The target was a DUF4830 domain-containing protein from Bacillaceae.

Target sequence: MQRILEDKGYDELSYEGERTRTYTISDLTKLPAKQDWAVQSIEPEPYLNKEIHLVRFFVKGHPLDNEFQEGKISVTVMMWNREVIGGTSFPYSKHNDMLGGSYSLDGKTSEEIQSK

Starting nanobody, numbered sequentially along the chain: QVQLVESGGGLVQAGGSLRLSCAVSGRTSDIDANGWFRQAPGKEREFVAGIINIGGRTYVADSAKGRFTISRDNAKNSVYLQMDSLKPEDTALYYCAALESFGGVWARLPDWYQYWGQGTQVTVSS

The two are predicted to dock like this:
């Protein structure tokens, strides 16, 4: 866990807990799961109906740090079978007037992921 | 598996105050953000205030900045909206909402929220 943050160059400020989540096919058609999976580089189908571990941190050194002032980013690392399979990130700032939505673990939008 | 029940609405004169409460029950550990929305007759439901469970940061719509404060009491599983300096244009049906996501995100659009209360009426007379 901590190793994946170090490998990406992210400085862990705090551990914010963990939980598990199971996704069904119908969840993928609704927010927020639709958006959360849209920013992953993997397909969701192999992971449907499986217990996904979600581990949360505040970090610095993240690509989004300079976009939204006040230098910390919420990240959620998404795990199955002890392997990191993806994740999300979200700017944690008073000045964030965004309508909502998750970025990928590396701070990319769904458009950026899908266009490559 | 999450229920939300609002209370605290009523009739109040302009310049007055009200405190809305939202009791949250069920699988409360899965909730990442709470919001208050309002809907006046003939208008769309609009964001009023939100709070992120992770870290506790709050956001308030521009129309309510300086006047409304959202808070959460985790021990009581309750969300509050303190409304001060009320104006007639604040008259609306106020809804509590809850958002479950895996990123600890929040949103000001209603479509992101899975759970809604029945609403509590706030009427501000001039």
């Amino acid at each position: 866990m901590q190793r994946i943050l170090e490998d990406k160059g992210y400085d862990e400020l705090s551990y914010e807990g963990e939980r598990t989540r199971t996704y069904t096919i119908s969840d993928l058609t609704k927010l927020p799961a639709k958006q959360d999976w849209a920013v992953q580089s993997i397909e969701p189908e192999p992971y449907l109906n499986k217990e996904i571990h979600l581990v949360r941190f505040f970090v610095k050194g993240h690509p989004l740090d300079n976009e939204f002032q006040e230098g910390k980013i919420s990240v959620t690392v998404m795990m199955w079978n002890r392997e990191v399979i993806g994740g999300t990130s979200f700017p944690y700032s008073k000045h964030n007037d965004m309508l909502g939505g998750s970025y990928s673990l590396d701070g990319k939008t769904s458009e950026e992921i899908q266009s490559k | 598996q999450v229920q939300l029940v609002e209370s605290g609405g009523g009739l109040v004169q302009a310049g007055g105050s009200l405190r809305l409460s939202c009791a949250v029950s069920g699988r409360t550990s899965d909730i990442d953000a709470n919001g208050w929305f309002r809907q006046a007759p003939g208008k769309e439901r609009e964001f009023v205030a939100g709070i992120i469970n992770i870290g506790g940061r709050t956001y308030v719509a521009d129309s309510a900045k300086g006047r409304f404060t959202i808070s959460r009491d985790n021990a009581k599983n309750s969300v509050y909206l303190q409304m001060d300096s009320l104006k007639p244009e604040d008259t609306a049906l106020y809804y509590c909402a809850a958002l479950e996501s895996f990123g600890g995100v929040w949103a000001r659009l209603p479509d992101w929220y899975q759970y809604w209360g029945q609403g509590t009426q706030v009427t501000v007379s001039s």

All structures and effects on binding described here are a model's predictions, presumably reasonable but never measured.

W106N, in CDR3, was predicted to boost binding and became the reference. The binder's Trp106 had packed against target Phe90, whereas Asn106 only grazed target Leu99 and Gly100. Contacts also shifted elsewhere: binder Ile54 traded target Glu16 and Arg56 for Tyr92, and binder Asp30 and Phe102 came to rest against target Arg19. Since the asparagine itself contributed little contact, removing the bulky indole may have let the loops settle more favorably.

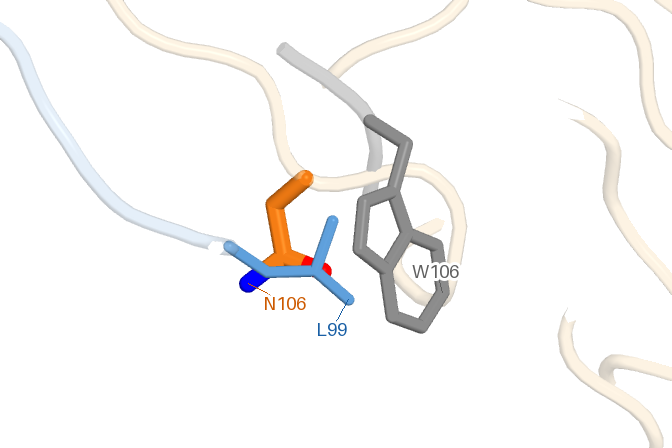
W106N near target Leu99, with the old binder overlaid on the new pose, the old side chain in gray, the new one in orange and target residues in blue. Only one of the repeated predictions is pictured each time, with dashes for its possible hydrogen bonds; the text follows the consensus of the predictions, so the two can differ.

D111W, also in CDR3, was computed to be strongly unfavorable and was discarded. Binder Asp111 had scarcely reached target Leu31, and the tryptophan packed against it. This added hydrophobic contact did not explain the decline, although such a large ring may have been hard to accommodate in the folded CDR3 loop.

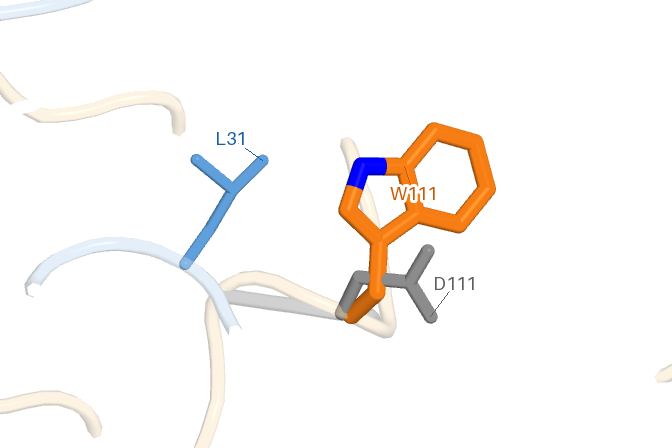
D111W beside target Leu31.

G55L+V105F+W112Y was predicted to be neutral, leaving the reference unchanged. In the binder's CDR2, Leu55 packed against target Tyr92, where glycine had made no steady contact. In CDR3, Phe105 retained the valine's main-chain hydrogen bond to target Gly100, while Tyr112 stayed against target Leu31 and Pro32 but lacked the tryptophan's contact with Gly101. The individual effects could have been small or could have offset one another.

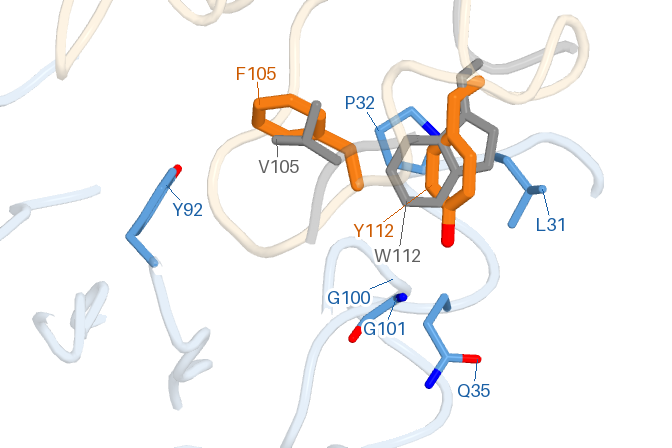
W112Y and V105F with target Leu31, Pro32, Gln35, Tyr92, Gly100 and Gly101.

G55L+E100D+V105F outperformed the reference in silico, and all three substitutions were carried forward. Binder Leu55 again lay against target Tyr92, and binder Phe105 kept the backbone bond to target Gly100. In CDR3, Glu100 had only brushed target Arg19 and Pro32 in the reference, whereas Asp100 formed salt bridges with target Arg19 and Arg21, plus a hydrogen bond to Arg21 through its own backbone. The shorter side chain plausibly placed its carboxylate better against this positively charged strand, though the gain could be assigned only to the combination.

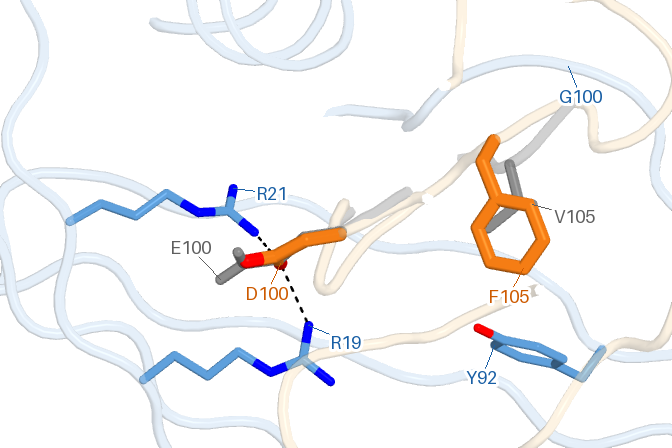
V105F and E100D with target Arg19, Arg21, Tyr92 and Gly100.

W112Y, now introduced alone, was predicted to be beneficial and was adopted. Binder Trp112 had contacted target Leu31, Pro32, Gly100 and Gly101, while tyrosine kept only Leu31 and Pro32. Binder Asn106 also gained packing against target Leu99. The smaller ring may have covered the hydrophobic patch while leaving more room at the target's glycine-containing loop. Because the earlier combination containing this substitution was neutral, its benefit may have depended on the surrounding sequence.

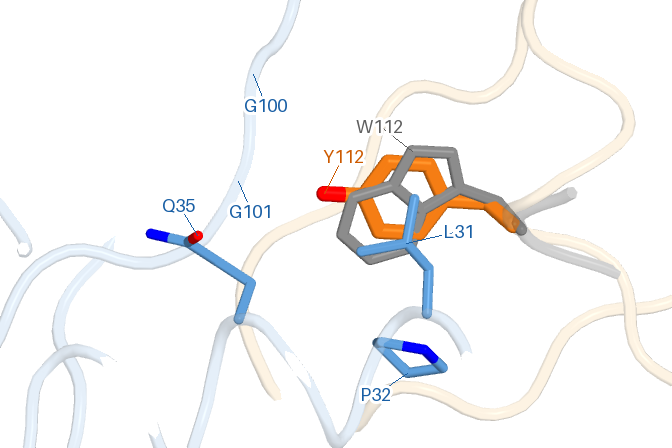
W112Y with target Leu31, Pro32, Gln35, Gly100 and Gly101.

With G104P, in CDR3, the design ranked lower, and glycine was retained. The backbone of binder Gly104 had hydrogen-bonded to target Ser102. Proline instead made a backbone bond to target Gln35 and packed against Phe90 and Ser102. Farther away, binder Asp32 lost its salt bridge to target Arg56, and binder Ile54 lost contact with target Phe58 and Tyr92. Proline restricts the main chain and lacks an amide hydrogen, so it may have reshaped CDR3 at the expense of the other loops.

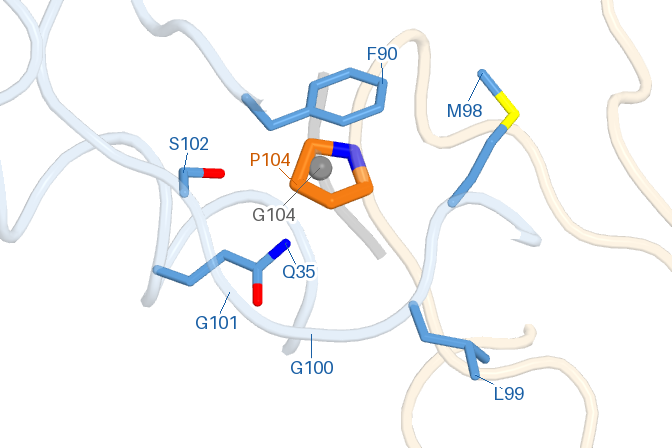
G104P with target Gln35, Phe90 and the loop from Met98 to Ser102.

D100V was predicted to diminish binding and was not kept. The salt bridges from binder Asp100 to target Arg19 and Arg21 disappeared, and valine made only marginal contact with target Arg19 and Pro32. Taken with the weak engagement of glutamate in the earlier reference, this suggested that the site favored both a negative charge and the short reach of aspartate.

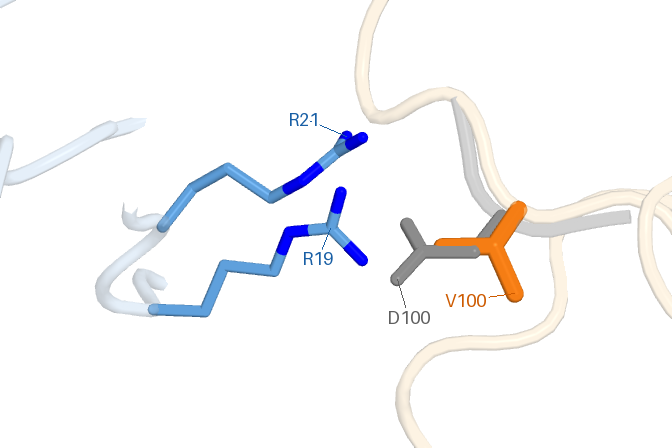
D100V facing target Arg19 and Arg21.

L55A+R108Y+Y112Q underperformed by a wide margin in silico and was dropped. Binder Ala55 gave up the leucine's packing on target Tyr92 and barely reached target Asp97. In CDR3, Tyr108 packed against target Leu99, where arginine had only skimmed Met98, and Gln112 kept target Leu31 but lost Pro32. Reduced hydrophobic coverage of Tyr92 and Pro32 was a plausible cause, although the three effects were not separated.

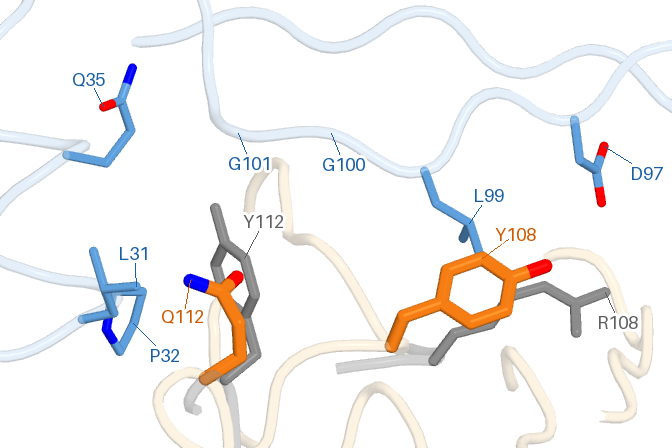
Y112Q and R108Y with target Leu31, Pro32, Gln35, Asp97 and Leu99.

L55W+F105T+N106K was computed to be highly unfavorable, and the reference stood. Binder Trp55 spread across target Lys72, Tyr92, Ser93 and Lys94, but Thr105 lost the main-chain bond to target Gly100. Binder Lys106 lay against target Phe90 and Met98, replacing the asparagine's packing on Leu99 and its hydrogen bond to that residue's backbone. Binder Gly104 also lost its bond to target Ser102, and binder Asp30 its salt bridge to target Arg19. The broader packing apparently did not compensate for detaching CDR3 from its hydrogen-bonding partners, but no single substitution could be held responsible.

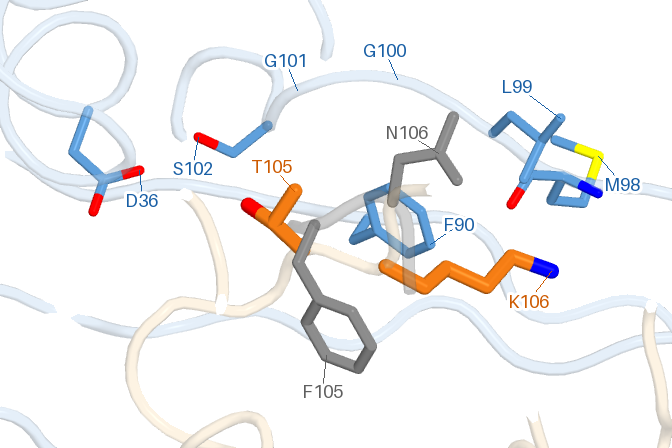
N106K and F105T with target Asp36, Phe90 and the loop from Met98 to Ser102.

R57N+R108F+D111T ranked lower and was set aside. In the binder's CDR2, Asn57 preserved the arginine's hydrogen bond to the backbone of target Ser93 and its packing on Lys94, and added a hydrogen bond to Asp97. Binder Phe108 made firmer contact with target Met98 than arginine had, while Thr111, like aspartate, hardly touched target Leu31. These contacts offered no explanation for the decline.

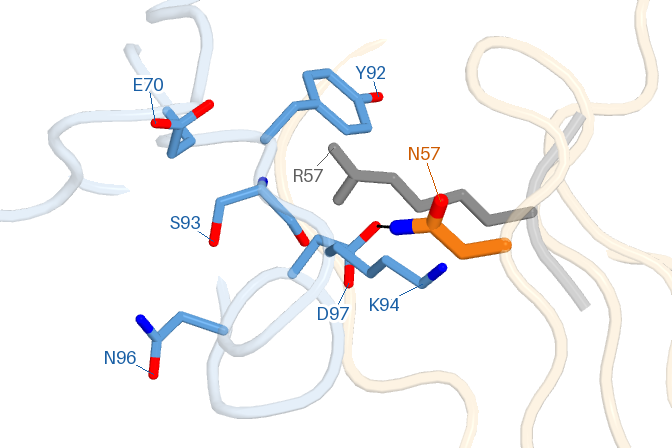
R57N with target Glu70, Tyr92, Ser93, Lys94, Asn96 and Asp97.

G103R, in CDR3, was predicted to be severely deleterious and was rejected. Binder Gly103 had sat lightly against target Thr76, Thr88, Phe90, Tyr92 and Ser102. Arginine formed a salt bridge with target Asp36, hydrogen-bonded to Tyr23 and packed against Leu54, Thr76 and Thr88, but binder Phe105 lost its main-chain bond to target Gly100. Fitting a long, charged side chain into this enclosed site probably displaced the loop, at a cost the new contacts did not repay.

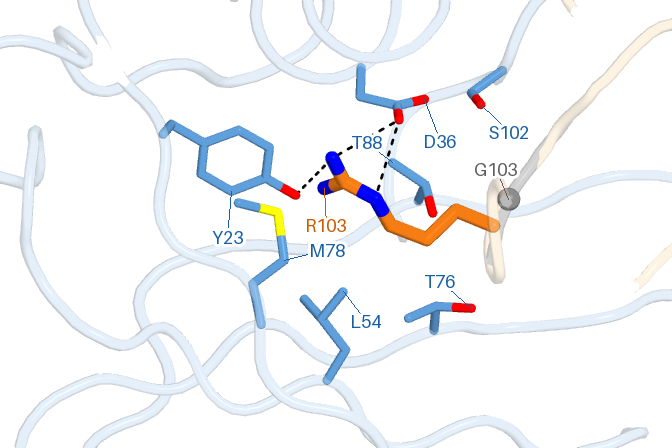
G103R among target Tyr23, Asp36, Leu54, Thr76, Met78, Thr88 and Ser102.

D111N left the ranking essentially unchanged, and aspartate was kept. Both binder side chains only grazed target Leu31. Set against the tryptophan result, this suggested that size mattered more than charge at this peripheral position.

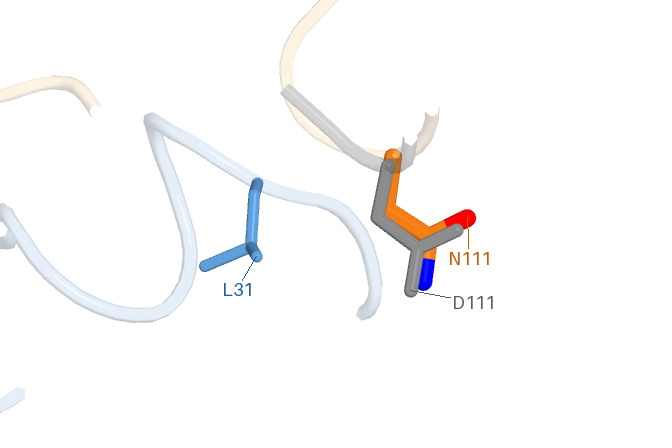
D111N beside target Leu31.

D30E, in CDR1, was predicted to be neutral and was not adopted. Binder Glu30 kept the aspartate's backbone hydrogen bond and packing with target Arg19 but lost the salt bridge, and binder Asn106 no longer packed on target Leu99. The ion pair may have been dispensable because binder Asp32 and Asp100 also engaged that arginine.

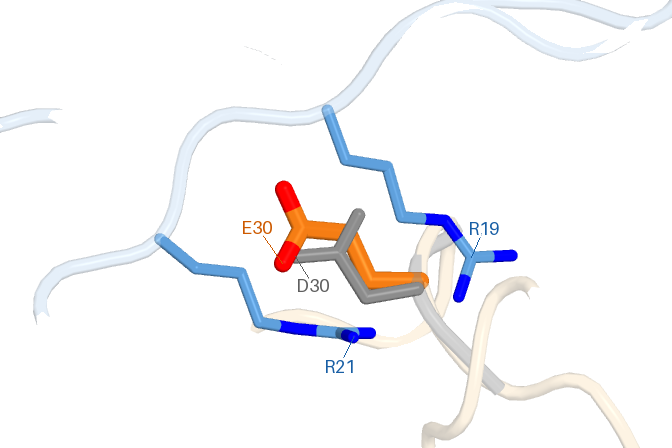
D30E near target Arg19 and Arg21.

S29E+R57N+Y112W was computed to be unfavorable and was not carried forward. In the binder's CDR1, Glu29 remained as marginal to target Arg19 as serine had been. Binder Asn57 kept its contacts with target Ser93 and Lys94 and added a hydrogen bond to the Lys94 backbone, while binder Trp112 covered target Leu31 and Pro32 and regained Gly101. The result agreed with the earlier preference for tyrosine at binder position 112, but R57N had now appeared in two lower-ranking variants and could also have contributed.

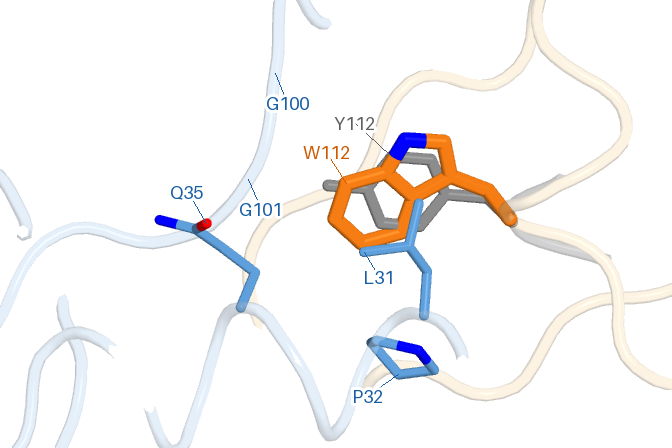
Y112W with target Leu31, Pro32, Gln35, Gly100 and Gly101.

D30T had no appreciable effect in silico, so the reference was retained. Binder Thr30 still packed against target Arg19 but formed neither the salt bridge nor the backbone hydrogen bond. Binder Asp32 also lost its salt bridge to Arg19, and binder Tyr59 its contact with target Asp97, while binder Phe105 gained packing on target Phe90 and Tyr92. These changes may have balanced out, and a charge at binder position 30 again appeared unnecessary.

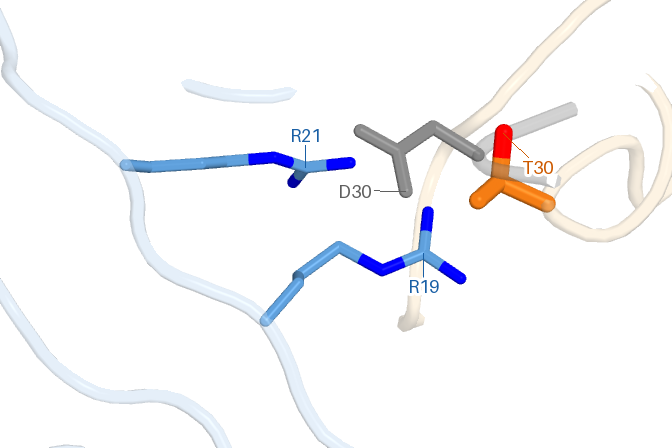
D30T near target Arg19 and Arg21.

The best design overall carried G55L+E100D+V105F+W106N+W112Y. It ranked far higher than the starting nanobody, and its interface was predicted with confidence.

Final sequence: QVQLVESGGGLVQAGGSLRLSCAVSGRTSDIDANGWFRQAPGKEREFVAGIINILGRTYVADSAKGRFTISRDNAKNSVYLQMDSLKPEDTALYYCAALDSFGGFNARLPDYYQYWGQGTQVTVSS

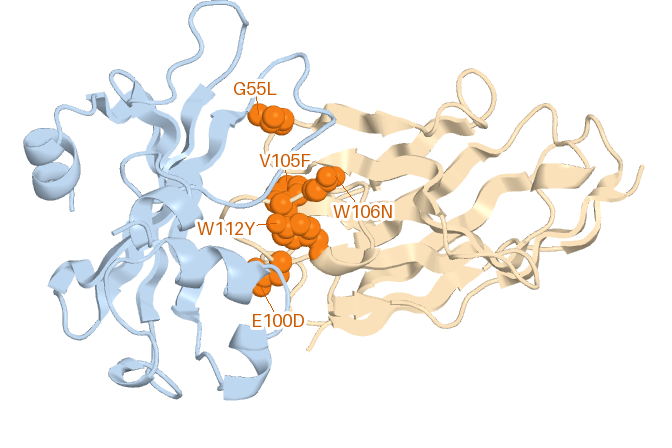
The final complex, with the target in pale blue, the binder in pale orange and side chains that differ from the start as orange spheres.

The predictions favored a binder that met the target's arginines with carboxylates, most clearly Asp100 against target Arg19 and Arg21. Binder Asp32 paired with target Arg19 and Arg56, whereas position 30 tolerated glutamate or threonine. Binder Phe102, which was never varied, lay against target Gly17 to Arg19, Leu54 to Arg56 and Thr76. In CDR2, the best design placed hydrophobic Ile54 and Leu55 on target Tyr92 and Arg57 beside target Ser93 and Lys94, although none of these was tested alone.

In CDR3, the predictions favored glycines at binder positions 103 and 104, a main-chain bond from Phe105 to target Gly100, a small polar Asn106 at target Leu99, and tyrosine over tryptophan at position 112 against target Leu31 and Pro32. They disfavored valine at binder position 100, arginine at 103, proline at 104 and tryptophan at 106 or 111. Additional contacts alone were a poor guide to predicted binding, particularly when they came at the expense of hydrogen bonds to the target loop from Leu99 to Ser102.